Scientist: The target is a bacterial transcriptional regulator of the PadR family, and the binder is a 94-residue minibinder.

Target sequence: MQRLTRTTTRALLAFLDVPRSWRYGYDLMKVASLSSGTLYPLLARLTDEGWLESRWEESEFPGKPPRQLYRLTATGRPEARHALERAQASWLRPLRTTET

Starting design: EKMKSKYIKYKDEKGKERTAFIPKSSKSPGSQNLNAFLDDGKHLNLRREGDKIQVYFGSDKNPDYYPKSKIYSKSEAEKQPDYLKKILKFMFED

Here is the predicted structure of the unmutated complex.
Amino acid sequence: MQRLTRTTTRALLAFLDVPRSWRYGYDLMKVASLSSGTLYPLLARLTDEGWLESRWEESEFPGKPPRQLYRLTATGRPEARHALERAQASWLRPLRTTET
Amino acid sequence: EKMKSKYIKYKDEKGKERTAFIPKSSKSPGSQNLNAFLDDGKHLNLRREGDKIQVYFGSDKNPDYYPKSKIYSKSEAEKQPDYLKKILKFMFED
């Protein structure tokens, strides 16, 4: 069964809300309601799959660390949409007591 | 060259086994920063500064805020709490 986890679904929805924009990891934590220990391994997997790209942005203030940004790739945008559509289609099956 | 994402096991203050996640670094030219995300909500940014490593300390409570930083030599790293010792050891070996 091709079912997205709640975690993956939340992250993909956040990216697809602004599909061509760079997002800070900390912003994604807030929007998706995920801890860093849950979010960042997921971001790494999506990056390894080629769905995301990442870059560092230097802080405006000296002495502050740079921030990491993430964006769906041109490949990742349709893949993310397709994965969510398939997940939604599977939810039309007979009632089950699984998480959503 | 290429660095794979790494999971590092460490013992917390109460002796509980915990995991830190270090995603593979960005491919940006000249980047010397790594992130480490601990499963207790701590997270670190680490930057090589010559033969030392500067560490910025953050947490999930205020994730874009790093109120404290400190620079560590290899010898100083050996004296740190388990999570930091193991993360610094990884960074120095890389």

How does the binder sit?

Colleague: Nothing here has been made or tested; all structures and binding effects are predictions. The binder's strands carry F21 and F37 against the target's helical Y40, N33 and N35 against its W56, and N45 and Y56 against its loop at P65. From the binder's loops, K24 pairs with target D48, D60 hydrogen-bonds to target S36, and D64 pairs with target R67. Each mutant is compared with the parent, the best design so far.

Scientist: What does F to M at binder position 37 do?

Colleague: F37, on the third strand, rests against target S36 and Y40. Computed binding goes down sharply, and the mutant has no reliable placement. A flexible methionine probably cannot replace a flat ring against the tyrosine.

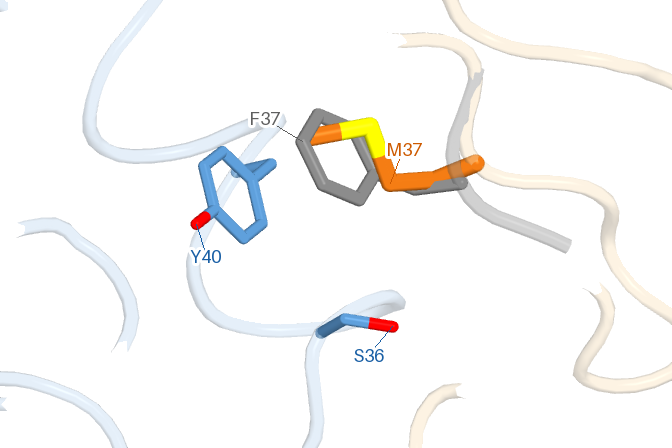
F to M at binder position 37 beside target S36 and Y40, with the old side chain gray, the new one orange and target residues blue. Dashes in these pictures mark polar contacts in a single prediction; the description keeps to bonds found in a majority of the models.

Scientist: And N to Q at position 33, with L to I at 34?

Colleague: On that same strand, N33 touches target W56 and P66, while L34 has no lasting contact. The mutant is predicted to bind more weakly. Q33 keeps P66 but loses W56, which I34 only grazes. The longer amide may fit less well, though either mutation could be responsible.

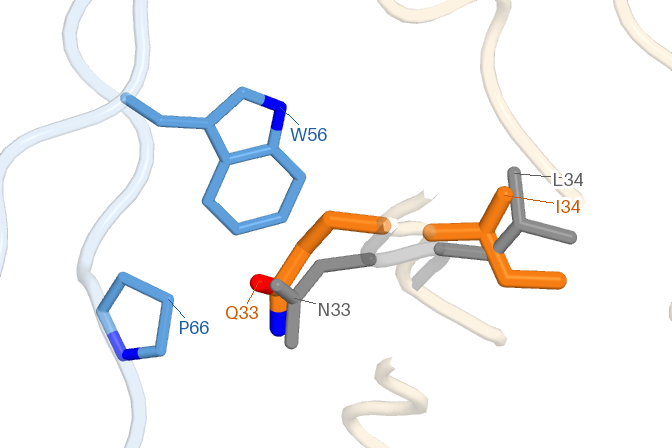
N to Q at 33 and L to I at 34, with target W56 and P66.

Scientist: What about K to R at position 24 and Y to K at 65?

Colleague: Both are in loops. K24 forms a salt bridge with target D48, and Y65 brushes target K64. The pair is predicted to strengthen binding and becomes the parent. R24 holds no consistent contact, and K65 just skims target R67. Elsewhere, binder H43 meets target M29, binder N45 hydrogen-bonds to the backbone of target P66, and binder D64 trades its salt bridge with R67 for a hydrogen bond from its own backbone. The benefit may come from these shifts, but neither mutation can be credited alone.

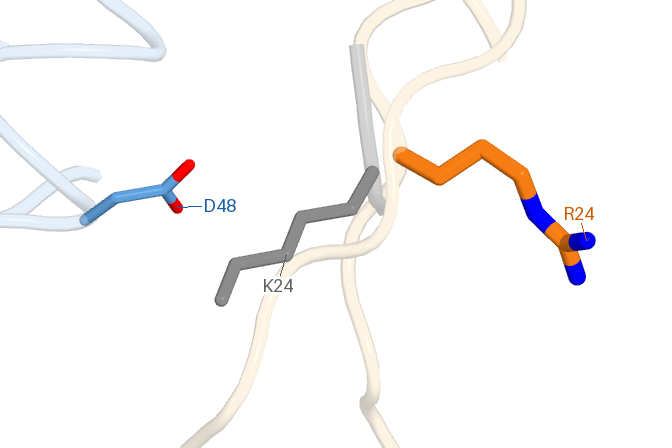
K to R at 24, with target D48.

Scientist: Suppose we make Y to L at position 56 and D to Q at 60.

Colleague: Y56, on the fifth strand, lies against target K64 and P65. D60 touches target M29 and hydrogen-bonds to both the side chain and backbone of S36. The result is a large predicted loss, with no dependable binding mode. Losing the ring against proline or the charged hydrogen-bond acceptor could each explain it.

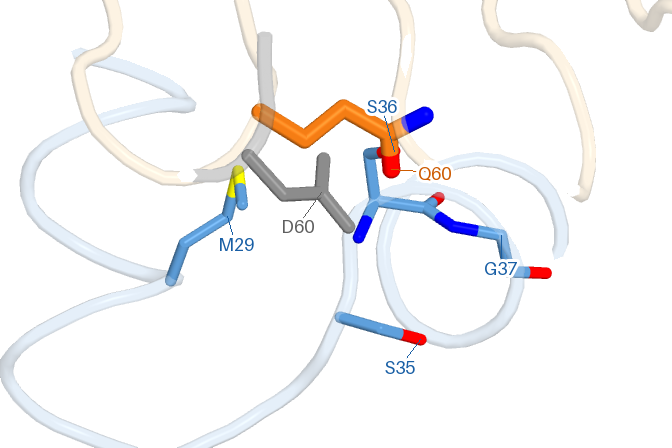
D to Q at 60, laid onto the earlier design's pose, with target M29, S35, S36 and G37.

Scientist: How does R to W at binder position 47 fare?

Colleague: R47, on the fourth strand, makes a salt bridge with target E58. This mutant is predicted to bind far more weakly and cannot be placed with confidence. Tryptophan is bulky and neutral, so it likely leaves the glutamate without a partner.

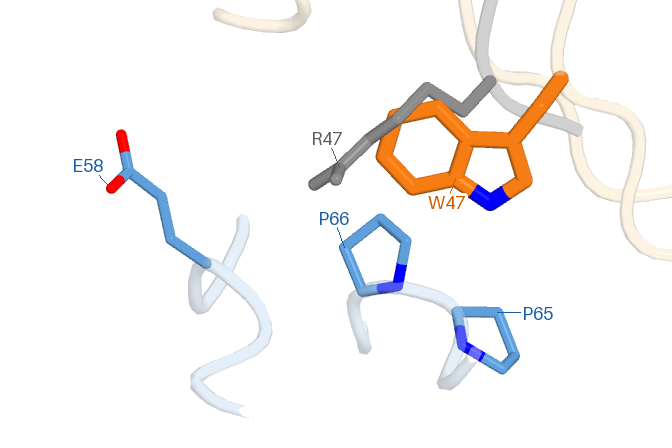
R to W at 47, with target E58, P65 and P66.

Scientist: Take M to R at position 3, with F to N at 37.

Colleague: M3, in a loop, only grazes target T47 and D48, whereas F37 leans on S36 and Y40. Computed binding drops steeply, leaving the complex uncertain. Since methionine at 37 was costly by itself, I suspect the missing ring, though R3 may contribute.

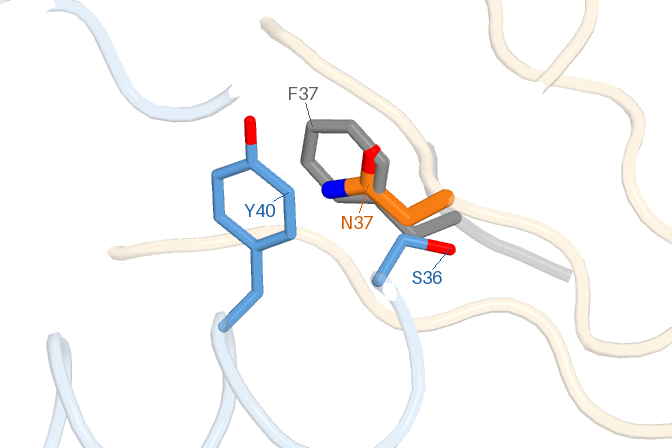
F to N at 37, with target S36 and Y40.

Scientist: What if N to Q at position 33 comes with F to L at 37?

Colleague: N33 contacts target W56 and P66, and F37 contacts S36 and Y40. Together the mutations are predicted to weaken binding greatly, and no clear pose emerges. Both positions have appeared in weaker mutants, so the blame may be shared, but leucine's greasiness does not seem to stand in for the ring.

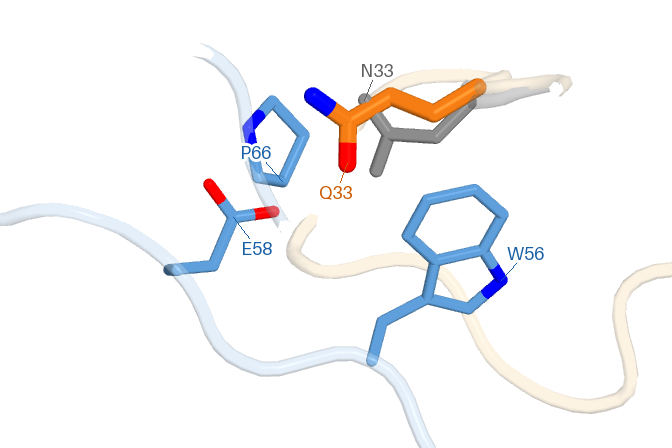
N to Q at 33, laid onto the earlier design's pose, with target W56, E58 and P66.

Scientist: And D to E at position 60 by itself?

Colleague: That is the loop aspartate touching target M29 and hydrogen-bonding to S36. Computed binding goes up, and this mutant is the new parent. E60 keeps those contacts and adds target S35, although binder F37 loses touch with S36. The extra methylene probably gives more reach while preserving a carboxylate, which suits serine hydroxyls and backbone amides.

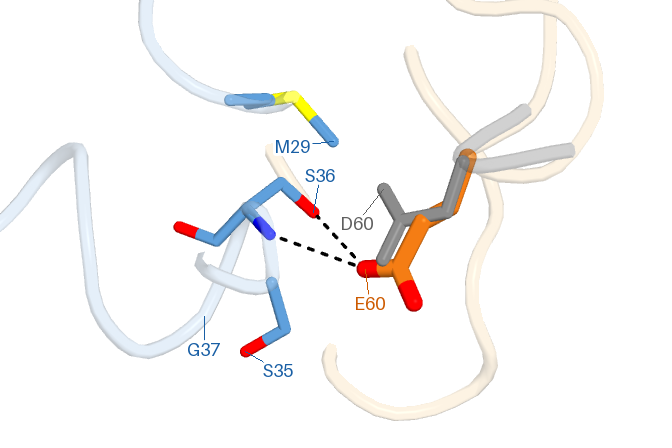
D to E at 60, with target M29, S35, S36 and G37.

Scientist: What happens with N to F at binder position 35?

Colleague: N35, on the third strand, sits against target W56 and hydrogen-bonds to Q68. There is a heavy predicted loss, and the binder's placement is unresolved. Phenylalanine cannot make that hydrogen bond and may be too large for the site, even with a tryptophan nearby.

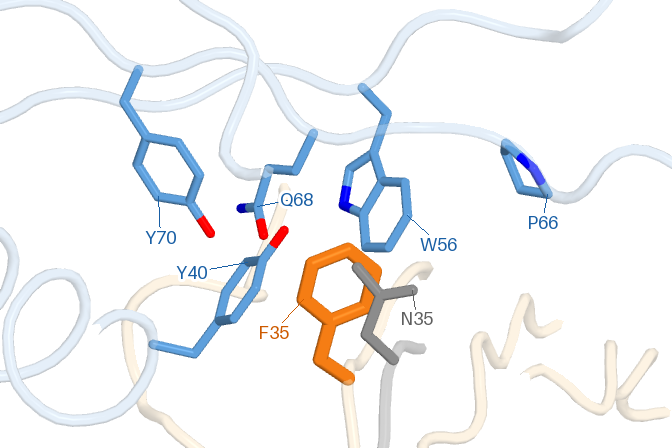
N to F at 35, with target Y40, W56, P66, Q68 and Y70.

Scientist: Consider F to Y at position 21 and N to R at 45.

Colleague: F21, on the second strand, covers target Y40, P41 and A44. N45, on the fourth, touches P65 and bonds to the backbone of P66. The mutant is predicted to bind much more weakly, without a trustworthy pose. A hydroxyl could be unwelcome on that largely nonpolar patch, or arginine could overshoot the backbone bond.

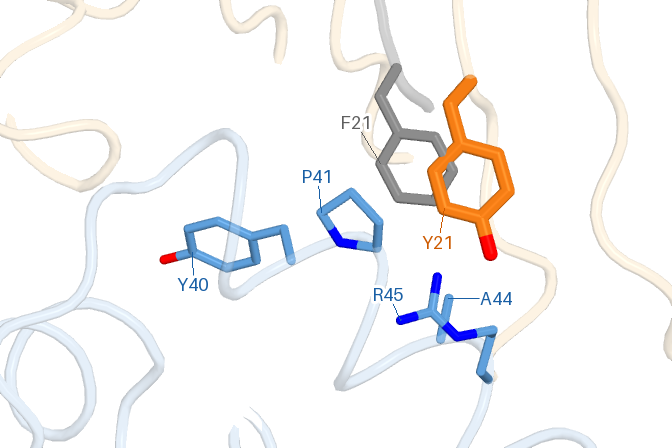
F to Y at 21, with target Y40, P41, A44 and R45.

Scientist: How about S to L at position 25 with Y to A at 56?

Colleague: S25, in a loop, brushes target W56, while binder Y56 rests on target K64 and P65. Computed binding falls a long way, and the docking becomes unreliable. As with leucine at 56, losing the aromatic face is a plausible cause, but neither mutant isolates it.

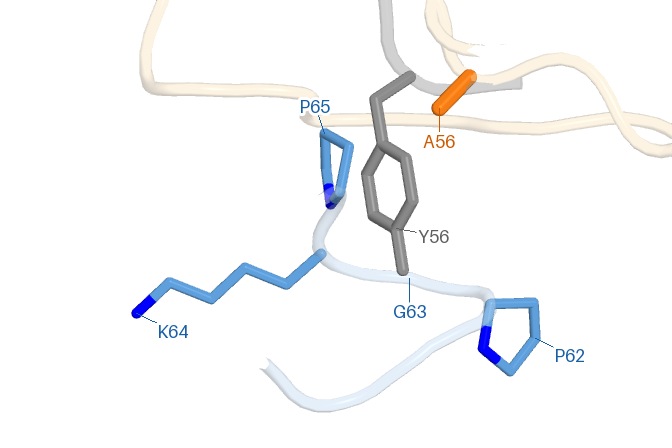
Y to A at 56, with target P62, G63, K64 and P65.

Scientist: And S to D at position 5, with R to N at 24?

Colleague: S5, in a loop, skims target A44. In the current parent, R24 does engage the target, touching T47 and forming a salt bridge with D48. The pair brings a large predicted loss. D5 still skims A44, but N24 merely brushes target Q68. Binder E60 gains packing against S36, and binder H43 loses M29. Asparagine may be too short to reach T47 and D48, though the new charge at 5 could also matter.

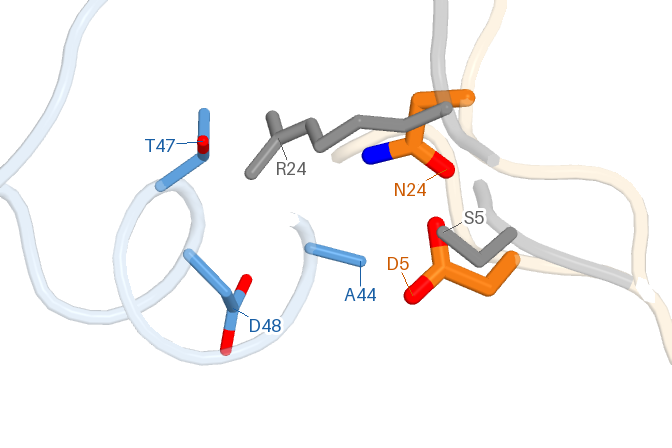
R to N at 24 and S to D at 5, with target A44, T47 and D48.

Scientist: What comes of S to E at position 5 and Y to H at 66?

Colleague: S5 has only that faint contact with target A44, while Y66, in a loop, lies against target P65 and R67. Computed binding goes down markedly, with no settled pose. Histidine offers less surface, which may hurt. An acid at 5 was also in the previous mutant, so it remains a suspect.

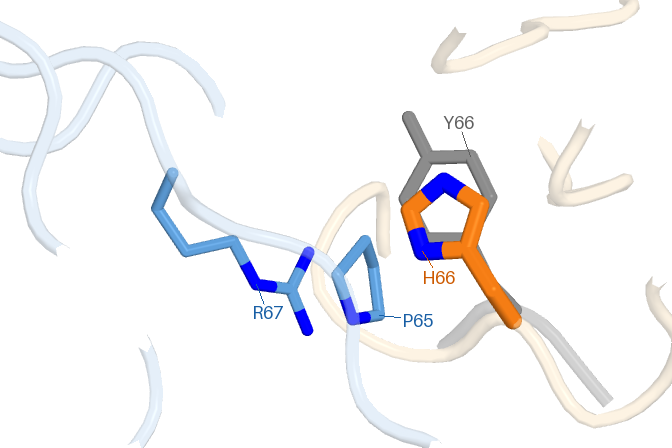
Y to H at 66, laid onto the earlier design's pose, with target P65 and R67.

Scientist: Now N to L at position 35, with E to S at 60?

Colleague: N35 touches target W56 and bonds to Q68; E60 touches M29 and S35 and bonds to S36. These mutations are predicted to weaken binding severely, and the arrangement is left in doubt. Leucine, like phenylalanine, cannot bond to Q68, and serine lacks glutamate's reach and charge, so both may contribute.

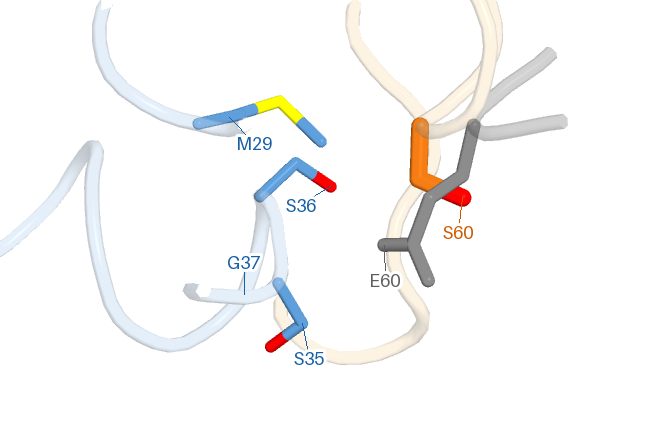
E to S at 60, with target M29, S35, S36 and G37.

Scientist: What about Y to D at position 7 and R to Y at 24?

Colleague: Y7, on the first strand, grazes target P41, and R24 engages T47 and D48. The predicted loss is large, with no convincing complex. A rigid tyrosine may fit poorly by D48, or aspartate may unsettle the binder's strand.

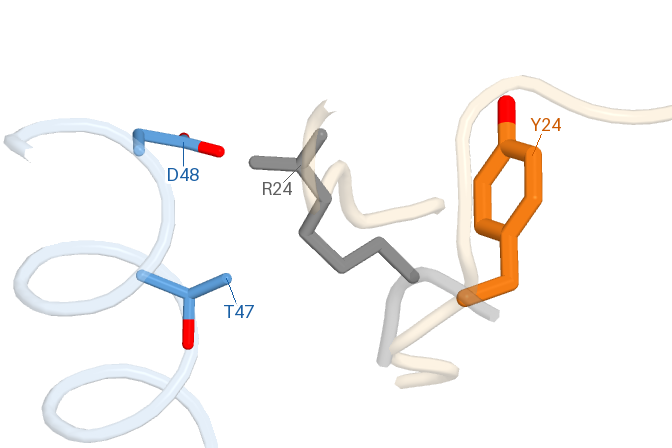
R to Y at 24, laid onto the earlier design's pose, with target T47 and D48.

Scientist: And R to Q at position 24, with L to M at 34?

Colleague: R24 has its contacts with target T47 and D48, while L34 now brushes target W56. The mutant is predicted to bind more tightly and takes over as parent. Q24 nestles against A44 and T47, hydrogen-bonds to D48 and the backbone of A44, and uses its own backbone to bond to target Q68. M34 still only brushes W56. That points to glutamine, which can donate and accept hydrogen bonds and outreaches asparagine, although its effect is not isolated.

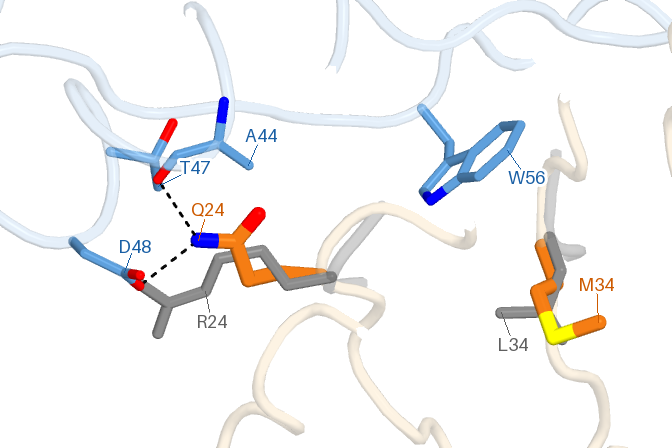
R to Q at 24 and L to M at 34, with target A44, T47, D48 and W56.

Scientist: What does P to E at position 23 do, with Q to M at 24?

Colleague: P23, in the same loop, lightly touches target Q68 and Y70, and Q24 holds the network just described. Computed binding goes down substantially. E23 hydrogen-bonds to Y70 and binder S25 settles against target W56, but M24 keeps no stable contact. Methionine lacks the amide, which may be the problem, and removing proline could also loosen the loop.

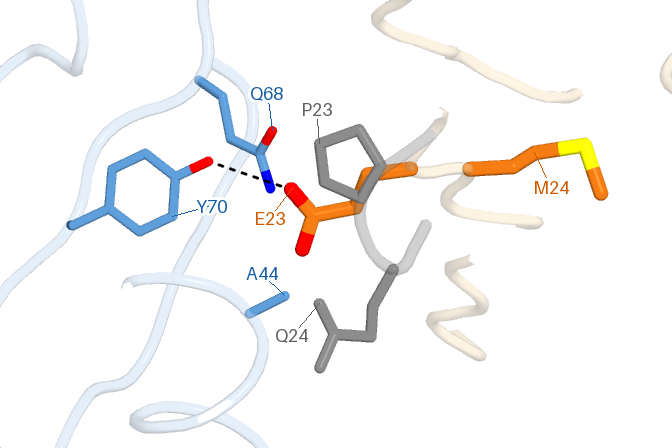
Q to M at 24 and P to E at 23, with the old binder laid onto the new pose, beside target A44, Q68 and Y70.

Scientist: Which design comes out best overall?

Colleague: The one carrying K to Q at position 24, L to M at 34, D to E at 60 and Y to K at 65. It is predicted to bind far more tightly than the starting design, and its modelled interface is confident.

Final design: EKMKSKYIKYKDEKGKERTAFIPQSSKSPGSQNMNAFLDDGKHLNLRREGDKIQVYFGSEKNPDKYPKSKIYSKSEAEKQPDYLKKILKFMFED

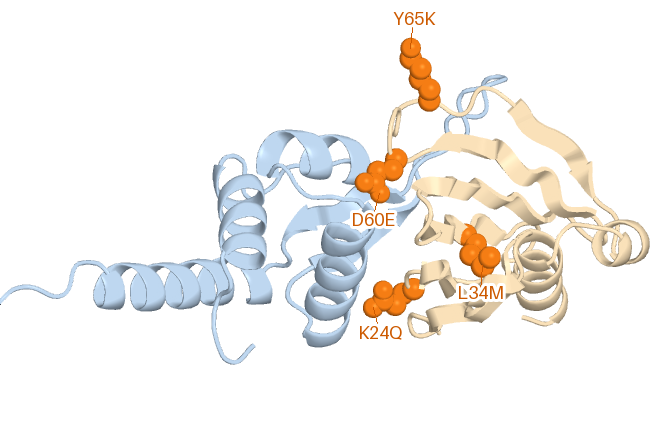
The whole final complex, with the target pale blue, the binder pale orange and side chains that differ from the start as orange spheres.

Scientist: So what does this target want from a binder?

Colleague: The predictions favor aromatic rings at binder positions 21 and 37 against the target's Y40 helix, and at 56 and 66 against its P65 loop. Around them, they favor polar groups of the right length: glutamine at 24 for target A44 and D48, asparagines at 33 and 35 by W56 and Q68, asparagine at 45 for the P66 backbone, and glutamate at 60 for S35 and S36. Arginine at 47, the partner of target E58, also appears worth keeping.

The single mutations give the clearest evidence, at 35, 37, 47 and 60; the rest comes from paired changes and contacts. The predictions argue against giving up the rings, replacing hydrogen-bonding or salt-bridging residues with greasy ones and, less certainly, putting acids at binder positions 5 and 7.